Minibinder design against a Microbacteriaceae restriction endonuclease

The binder covers a surface of this Microbacteriaceae restriction endonuclease formed by a strand near the C-terminus, the tail that follows it, a neighboring loop and one face of the N-terminal helix.

Target sequence: MPTTPSELVHVITRTPLRYATEAQLQEQLAAALTASGNDVTREVVLSDGSSRIDLMVGRIGLEVKVKGSLPDVRRQLSRYARTGDLDALILVTTRSAHHTIPATLAGIPLHLCSLVGVRL

Starting binder, 64 residues: DLYEIAYRLFRRLAKFFTGESIAVGAEAYDGDKRYKVFMEIERDPDADAPNGWRIKYAEVRRVQ

The predicted pose of the binder on its target:
Amino acid sequence: MPTTPSELVHVITRTPLRYATEAQLQEQLAAALTASGNDVTREVVLSDGSSRIDLMVGRIGLEVKVKGSLPDVRRQLSRYARTGDLDALILVTTRSAHHTIPATLAGIPLHLCSLVGVRL
Amino acid sequence: DLYEIAYRLFRRLAKFFTGESIAVGAEAYDGDKRYKVFMEIERDPDADAPNGWRIKYAEVRRVQ
């Protein structure tokens, strides 16, 4: 049964996450996705031989960002998108500066999980 | 009431949407109230919404 990016975003959004570091956040995400029935791989080297994405479920890539500028994050994720390995990206971020990232990078849809709140 | 929270978040984020459809998960604050928001949004060029996008589905849960 194919898993969709929307299902993964939904799982992450519903799951209480407890972390103090980026590594702990990655661990919490992997555990949450596995508990929901997904086959999660971590620290995946993409077909360009040099790009490494934090998590994958099938052809959906997930990248965790707790720092970094929007241009740097955009550049990195665009590089991943251009490999052809991915059908979708999910950005999991603790930085509000990343909220303006485009929803399409190099023809690949990008979904957003924000762990830093938006003040309405 | 809760749909309004999702709509307000959507309007803050929608100005940079450029795909066919996307999923968004986020937290939102309205004063001291905190919400977990999940949205599926999709392209609707006929919509009166920002940049021709609309909320396809939303789920909002108050957590504080």

Structures and binding outcomes alike are computed predictions, with no experiment behind them.

At the start, the binder's first strand pairs backbone to backbone with target L112, S114, V118 and L120. Its first helix lies against the target's tail and T100, while its second and third strands meet target S6, V9 and H10. Each candidate is made from the incumbent, the best design so far, and compared with it. Changes always name binder residues.

1. T18E/E27I against the incumbent: the predicted binding advantage goes to the candidate. In the first strand, I27 keeps the backbone pairing with target V118 and adds packing against target L115 and G117, a nonpolar patch that plausibly suits isoleucine better than glutamate. Loop position 18 goes from grazing target A103 and T104 to a backbone hydrogen bond with T104. Either change could be responsible, and both carry forward.

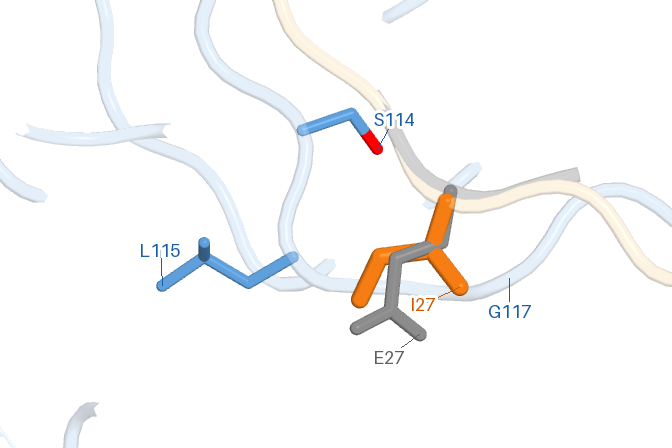
E27I beside target S114, L115 and G117, with the old side chain gray, the new one orange and target residues blue. In every panel, a dashed line is a polar contact in that particular model; some don't hold up in repeat predictions, and the text doesn't count them.

2. Predicted affinity following R12F/I27F turns out lower. In the helix, F12 still touches target V118 but cannot make arginine's hydrogen bond to the backbone of target R119. F27 retains target L115 and loses G117. Either loss could matter, and the incumbent stays.

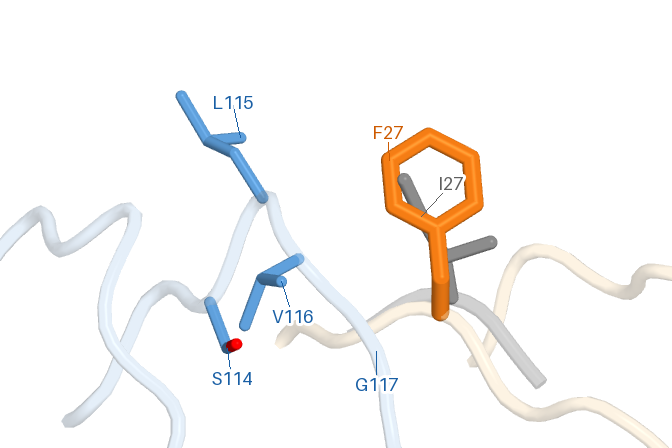
I27F with target S114, L115, V116 and G117.

3. As modelled, R8P/E18A appears to compromise binding. P8 still rests against target L120 but gives up arginine's hydrogen bond to that backbone, and proline tends to destabilize a helix. A18 keeps the loop's backbone bond to target T104. Suspicion falls on the proline, although the pair does not isolate it. Neither change is kept.

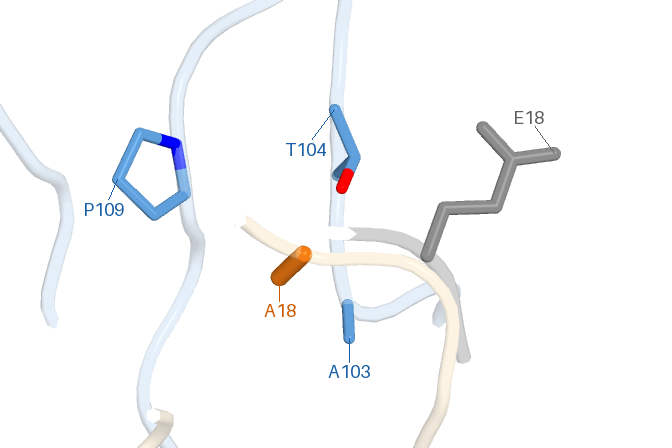
E18A with target A103, T104 and P109.

4. In the presence of A23S/R61A, predicted binding appears unaffected. S23 preserves alanine's first-strand contacts and adds a hydrogen bond to target S6. In the third strand, A61 drops a marginal contact with target R14, while binder K36 loses its bond to the target T13 backbone. These effects may cancel or simply be small. The incumbent stays.

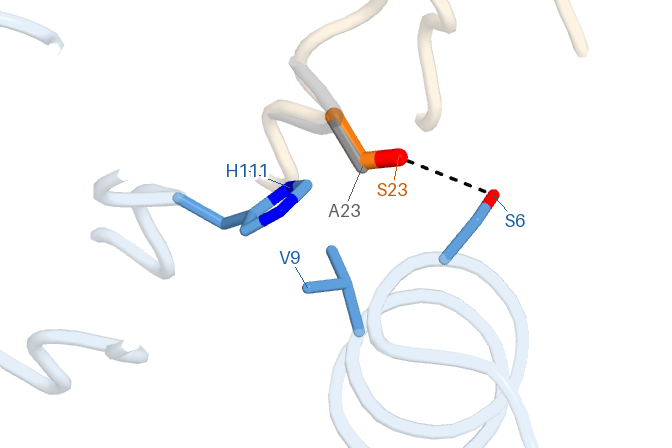
A23S with target S6, V9 and H111.

5. S21L/Y29E against the incumbent: equivalent in the prediction. At one end of the first strand, position 21 only brushes target H111 as either residue. At the other, E29 loses tyrosine's packing against target R119 but retains the G117 contact and the pairing with V118 and L120. An acid near that arginine might offset the loss, although no salt bridge appears. Neither change is adopted.

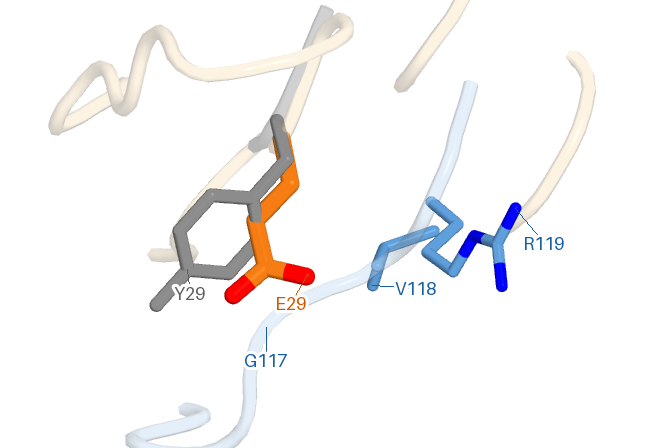
Y29E with target G117, V118 and R119.

6. For Y29I, the computed effect on binding is favorable. Like tyrosine, isoleucine lies against target G117 and R119 and pairs with V118 and L120, so the contacts do not explain the gain. One possibility is that its beta-branched side chain steadies the strand while preserving the packing. I29 joins the incumbent.

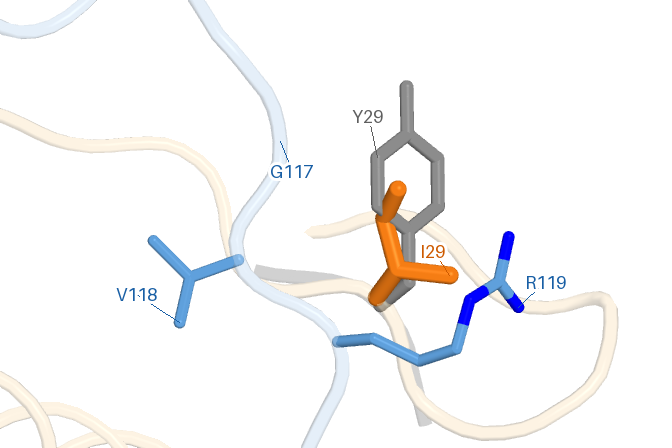
Y29I with target G117, V118 and R119.

7. G25V against the incumbent: the predicted advantage goes to the incumbent, by a wide margin. G25 sits midway along the first strand, paired with target L112 and S114. Valine keeps those bonds and adds contact with target V9, T13 and C113. The added contact probably reflects crowding, with a branched side chain pushed into a space that suits glycine.

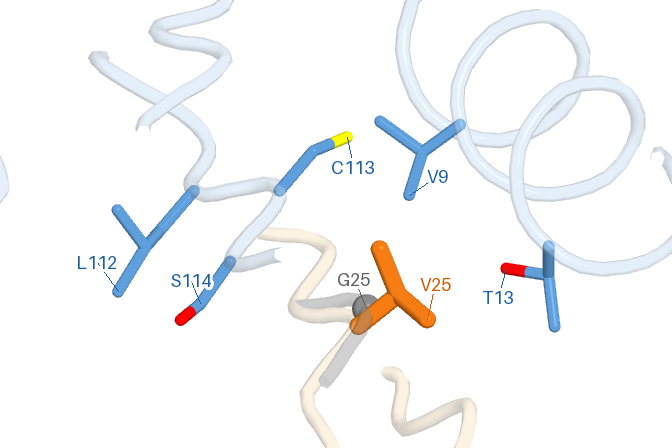
G25V with target V9, T13, L112, C113 and S114.

8. Modelled affinity following L13F/A14S turns out higher. Both positions are in the helix. F13 meets target H99 as leucine does, perhaps with a better fit between the rings, and position 14 has no steady target contact before or after. Nearby, binder L9 gains packing against target L120, and binder F16 against target T100. The helix may be settling more snugly, though the credit cannot be divided. Both changes carry forward.

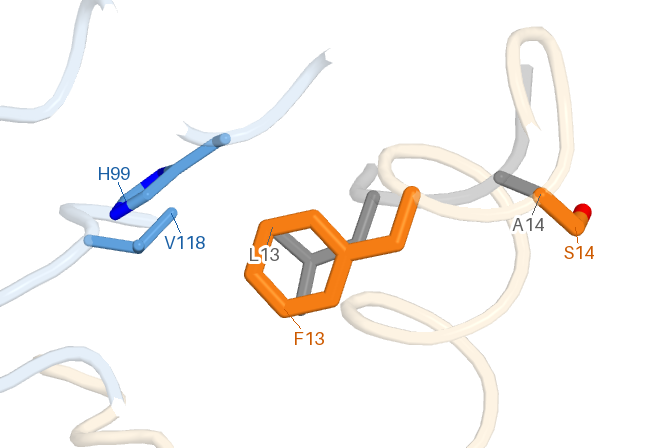
L13F/A14S with target H99 and V118.

9. By the calculation, I27T/K36Y appears to weaken binding. The smaller, more polar T27 holds on to target G117 but loses L115. In the second strand, Y36 lies against target T13 and R14, giving up lysine's hydrogen bonds to the backbone of T13 and T15. The new packing apparently fails to repay these losses, and the incumbent stays.

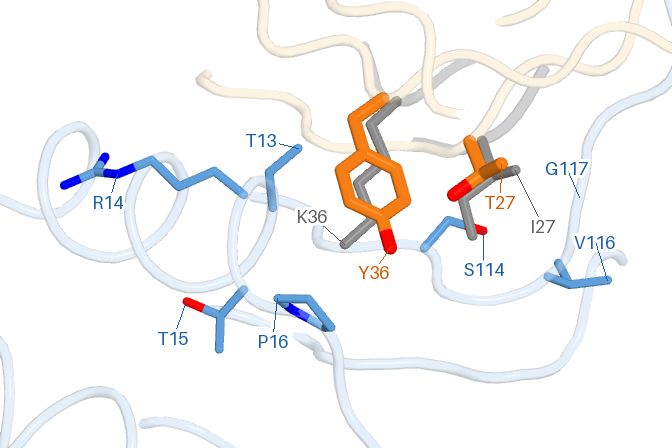
I27T/K36Y with target T13, R14, T15, S114 and G117.

10. With I27Y/I29F present, predicted binding appears greatly diminished. Both positions keep their backbone pairing, but Y27 loses target L115 and G117, and F29 loses target R119. Binder K36 also sheds contacts with target T13 and T15. Together, the rings seem to fit along the tail less well than the isoleucines, which are retained.

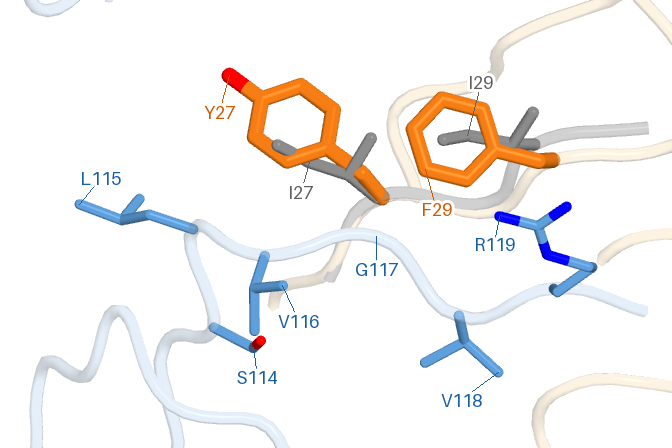
I27Y/I29F with target residues S114 through R119.

11. I29K against the incumbent: predicted weaker. Lysine preserves the backbone pairing and the contact with target G117, but loses the packing against target R119 and places a positive charge close to it. Glutamate loses the same packing in candidate 5, alongside S21L, and ties with the tyrosine design, so repulsion is a plausible part of the cost here. I29 stays.

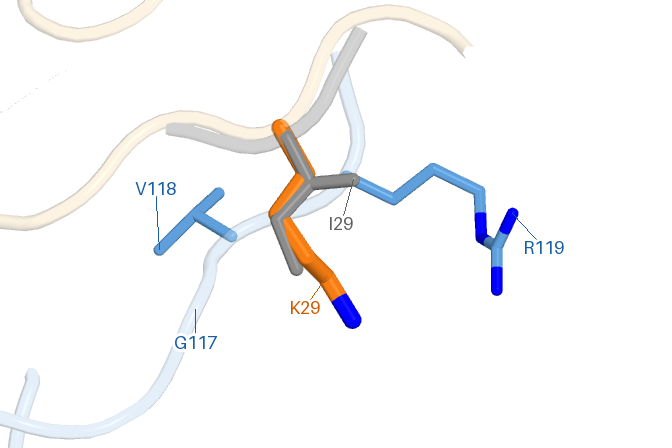
I29K with target G117, V118 and R119.

12. For V24L/I27S, the computed effect on binding is about nil. In the first strand, L24 turns a glancing contact with target L112 into real packing, while S27 gives up target L115 and G117. Binder F13 also gains target L112 and V118. Gains may be balancing losses, which suggests that the packing at position 27 is replaceable. The incumbent stays.

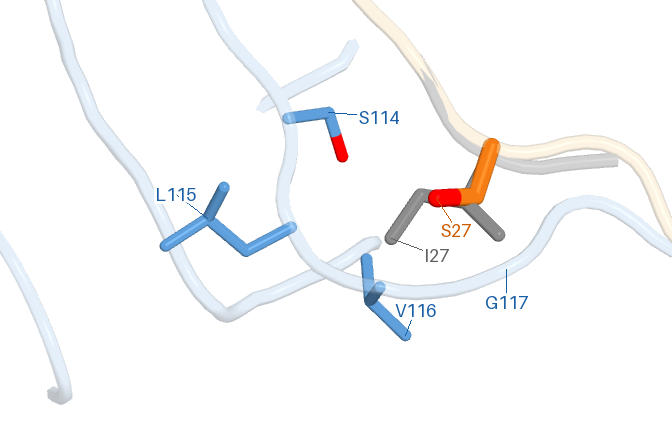
I27S with target S114, L115, V116 and G117.

13. E18K/E59L against the incumbent: a large predicted advantage to the incumbent. K18 loses the loop's backbone pairing with target A103 and only skims A103 and T104. In the third strand, L59 still touches target H10 but cannot hydrogen bond to it as glutamate does. The lost bonds and the shift toward positive charge could each contribute.

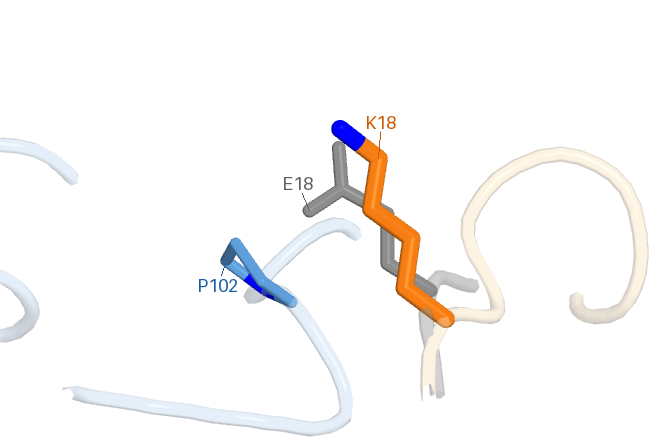
E18K with target P102.

14. Predicted affinity following A26P/F38E turns out far lower. In the incumbent, first-strand A26 lightly touches target S114, and second-strand F38 covers target V9 and H10. The candidate cannot be placed reliably on the target, so its contacts are unknown. Proline may distort the pairing strand, and glutamate would put a charge against a partly nonpolar surface. Both are discarded.

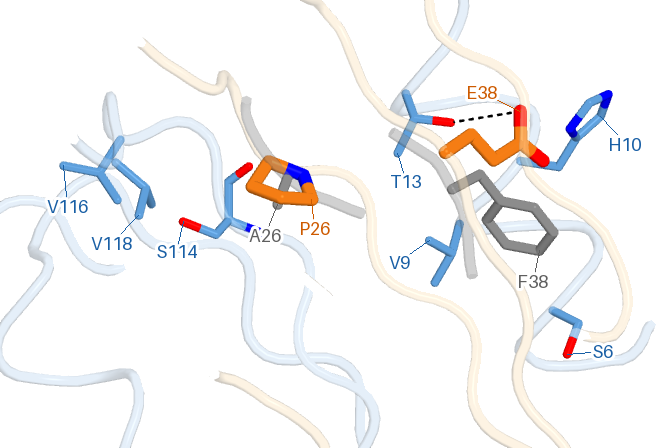
A26P/F38E with target S6, V9, H10, S114 and V118.

15. As modelled, I22S/A28H appears to compromise binding severely. Early in the first strand, S22 trades packing against target A103 and H111 for a hydrogen bond to the L110 backbone. H28 keeps contact with target L120 and bonds to the V118 backbone, but binder I5 and R12 lose their holds on the tail. The new polar bonds seem a poor exchange, and neither change is kept.

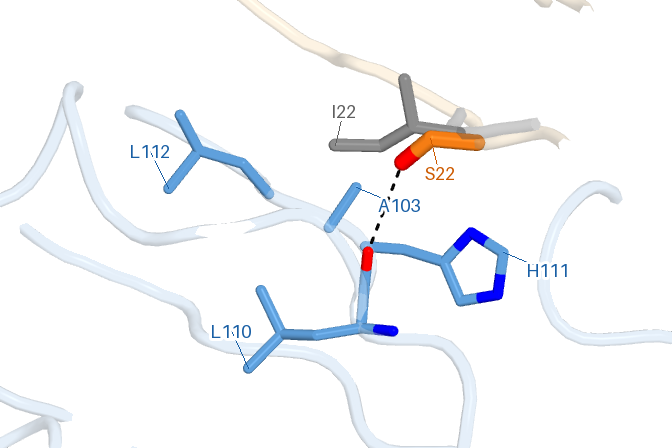
I22S with target A103, L110, H111 and L112.

16. In the presence of A28V, computed binding appears sharply diminished. Valine touches target L120 as alanine does, yet binder I5 and L9 both lose that leucine, and binder E18 loses its pairing with target A103. Extra bulk probably displaces the target's last residue from the binder helix, consistent with the loss of the I5 contact in candidate 15. A28 stays.

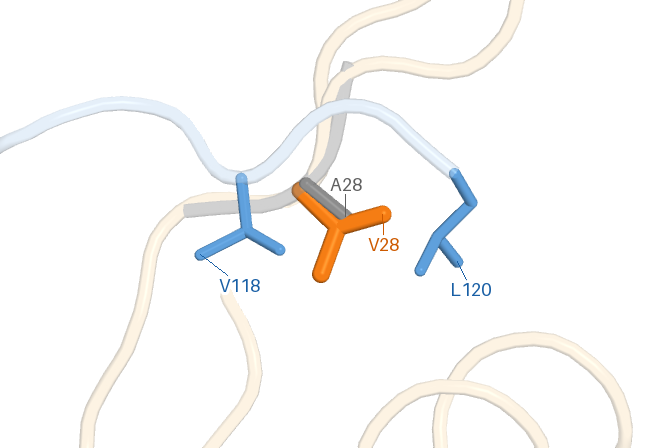
A28V with target V118 and L120.

17. F16Y/A26L against the incumbent: predicted stronger. Y16 keeps the helix's contact with target T100. Where A26 only grazes target S114, L26 reaches target H99, which binder F13 also touches. In the loop, binder F17 gains target P102 and binder E18 forms a salt bridge with target R74, although some contacts with target A103 and V118 lapse. Fuller packing around the histidine may help, but neither change is tested alone. Both carry forward.

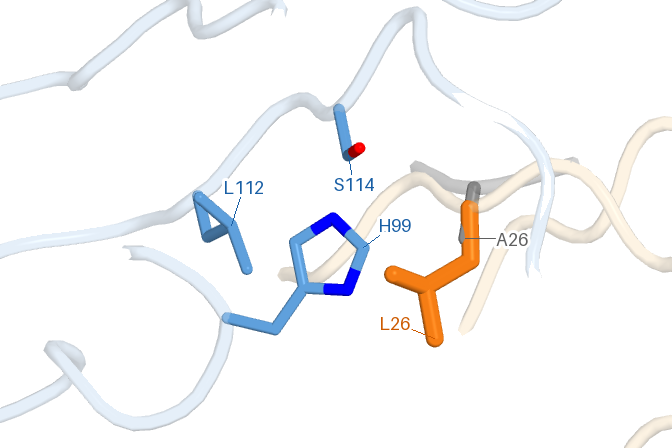
A26L with target H99, L112 and S114.

18. For L26P, the predicted effect on binding is strongly unfavorable. Proline loses target H99 and makes only faint contact with S114, V116 and V118. The salt bridge to target R74 and the packing of binder F17 against target P102 also disappear. Proline lacks a backbone NH and fits strands poorly, which may also account for some of the loss in candidate 14. L26 stays.

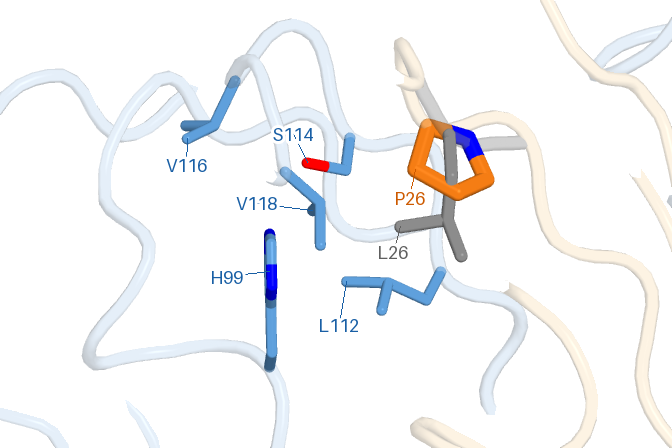
L26P with target H99, L112, S114, V116 and V118.

The best design overall is candidate 17, which carries L13F/A14S/F16Y/T18E/A26L/E27I/Y29I. It is predicted to bind far better than the start, and its interface is modelled with confidence.

Final sequence: DLYEIAYRLFRRFSKYFEGESIAVGLIAIDGDKRYKVFMEIERDPDADAPNGWRIKYAEVRRVQ

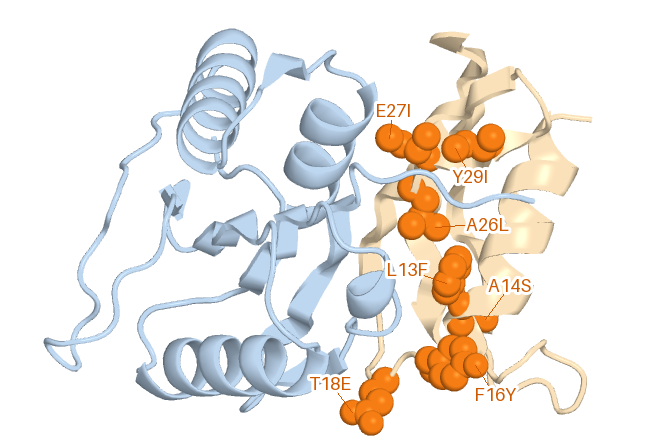
The final complex, with the target pale blue, the binder pale orange and side chains that differ from the start as orange spheres.

The predictions favor a binder built around a regular strand, with positions 23, 25, 27 and 29 pairing with the backbone of target L112, S114, V118 and L120. Along it, they favor glycine at 25 and alanine at 28, where even valine is very costly. Aliphatic side chains suit the neighboring positions: leucine at 26 against target H99, and isoleucine at 27 and 29 along the tail. Only the gain from I29 is isolated, and serine at 27 is tolerated when paired with V24L.

Around the strand, the favored design surrounds target L120 with binder I5, R8 and L9. It sets aromatic side chains at 13, 16 and 17 against target H99, T100 and P102, and another at 38 against target V9 and H10. Polar groups complete the interface: binder E18 meets target R74, binder E40 and E59 bond to target S6 and H10 respectively, and binder R12 and K36 bond to the target backbone. Support for these positions comes from modelled contacts and paired changes, so their individual weights are uncertain.

The predictions disfavor proline in the pairing strand, added bulk at 25 or 28, aromatic rings at both 27 and 29, and a positive charge beside target R119. An added contact is no guarantee of better predicted binding, especially where it crowds the strand or displaces existing packing.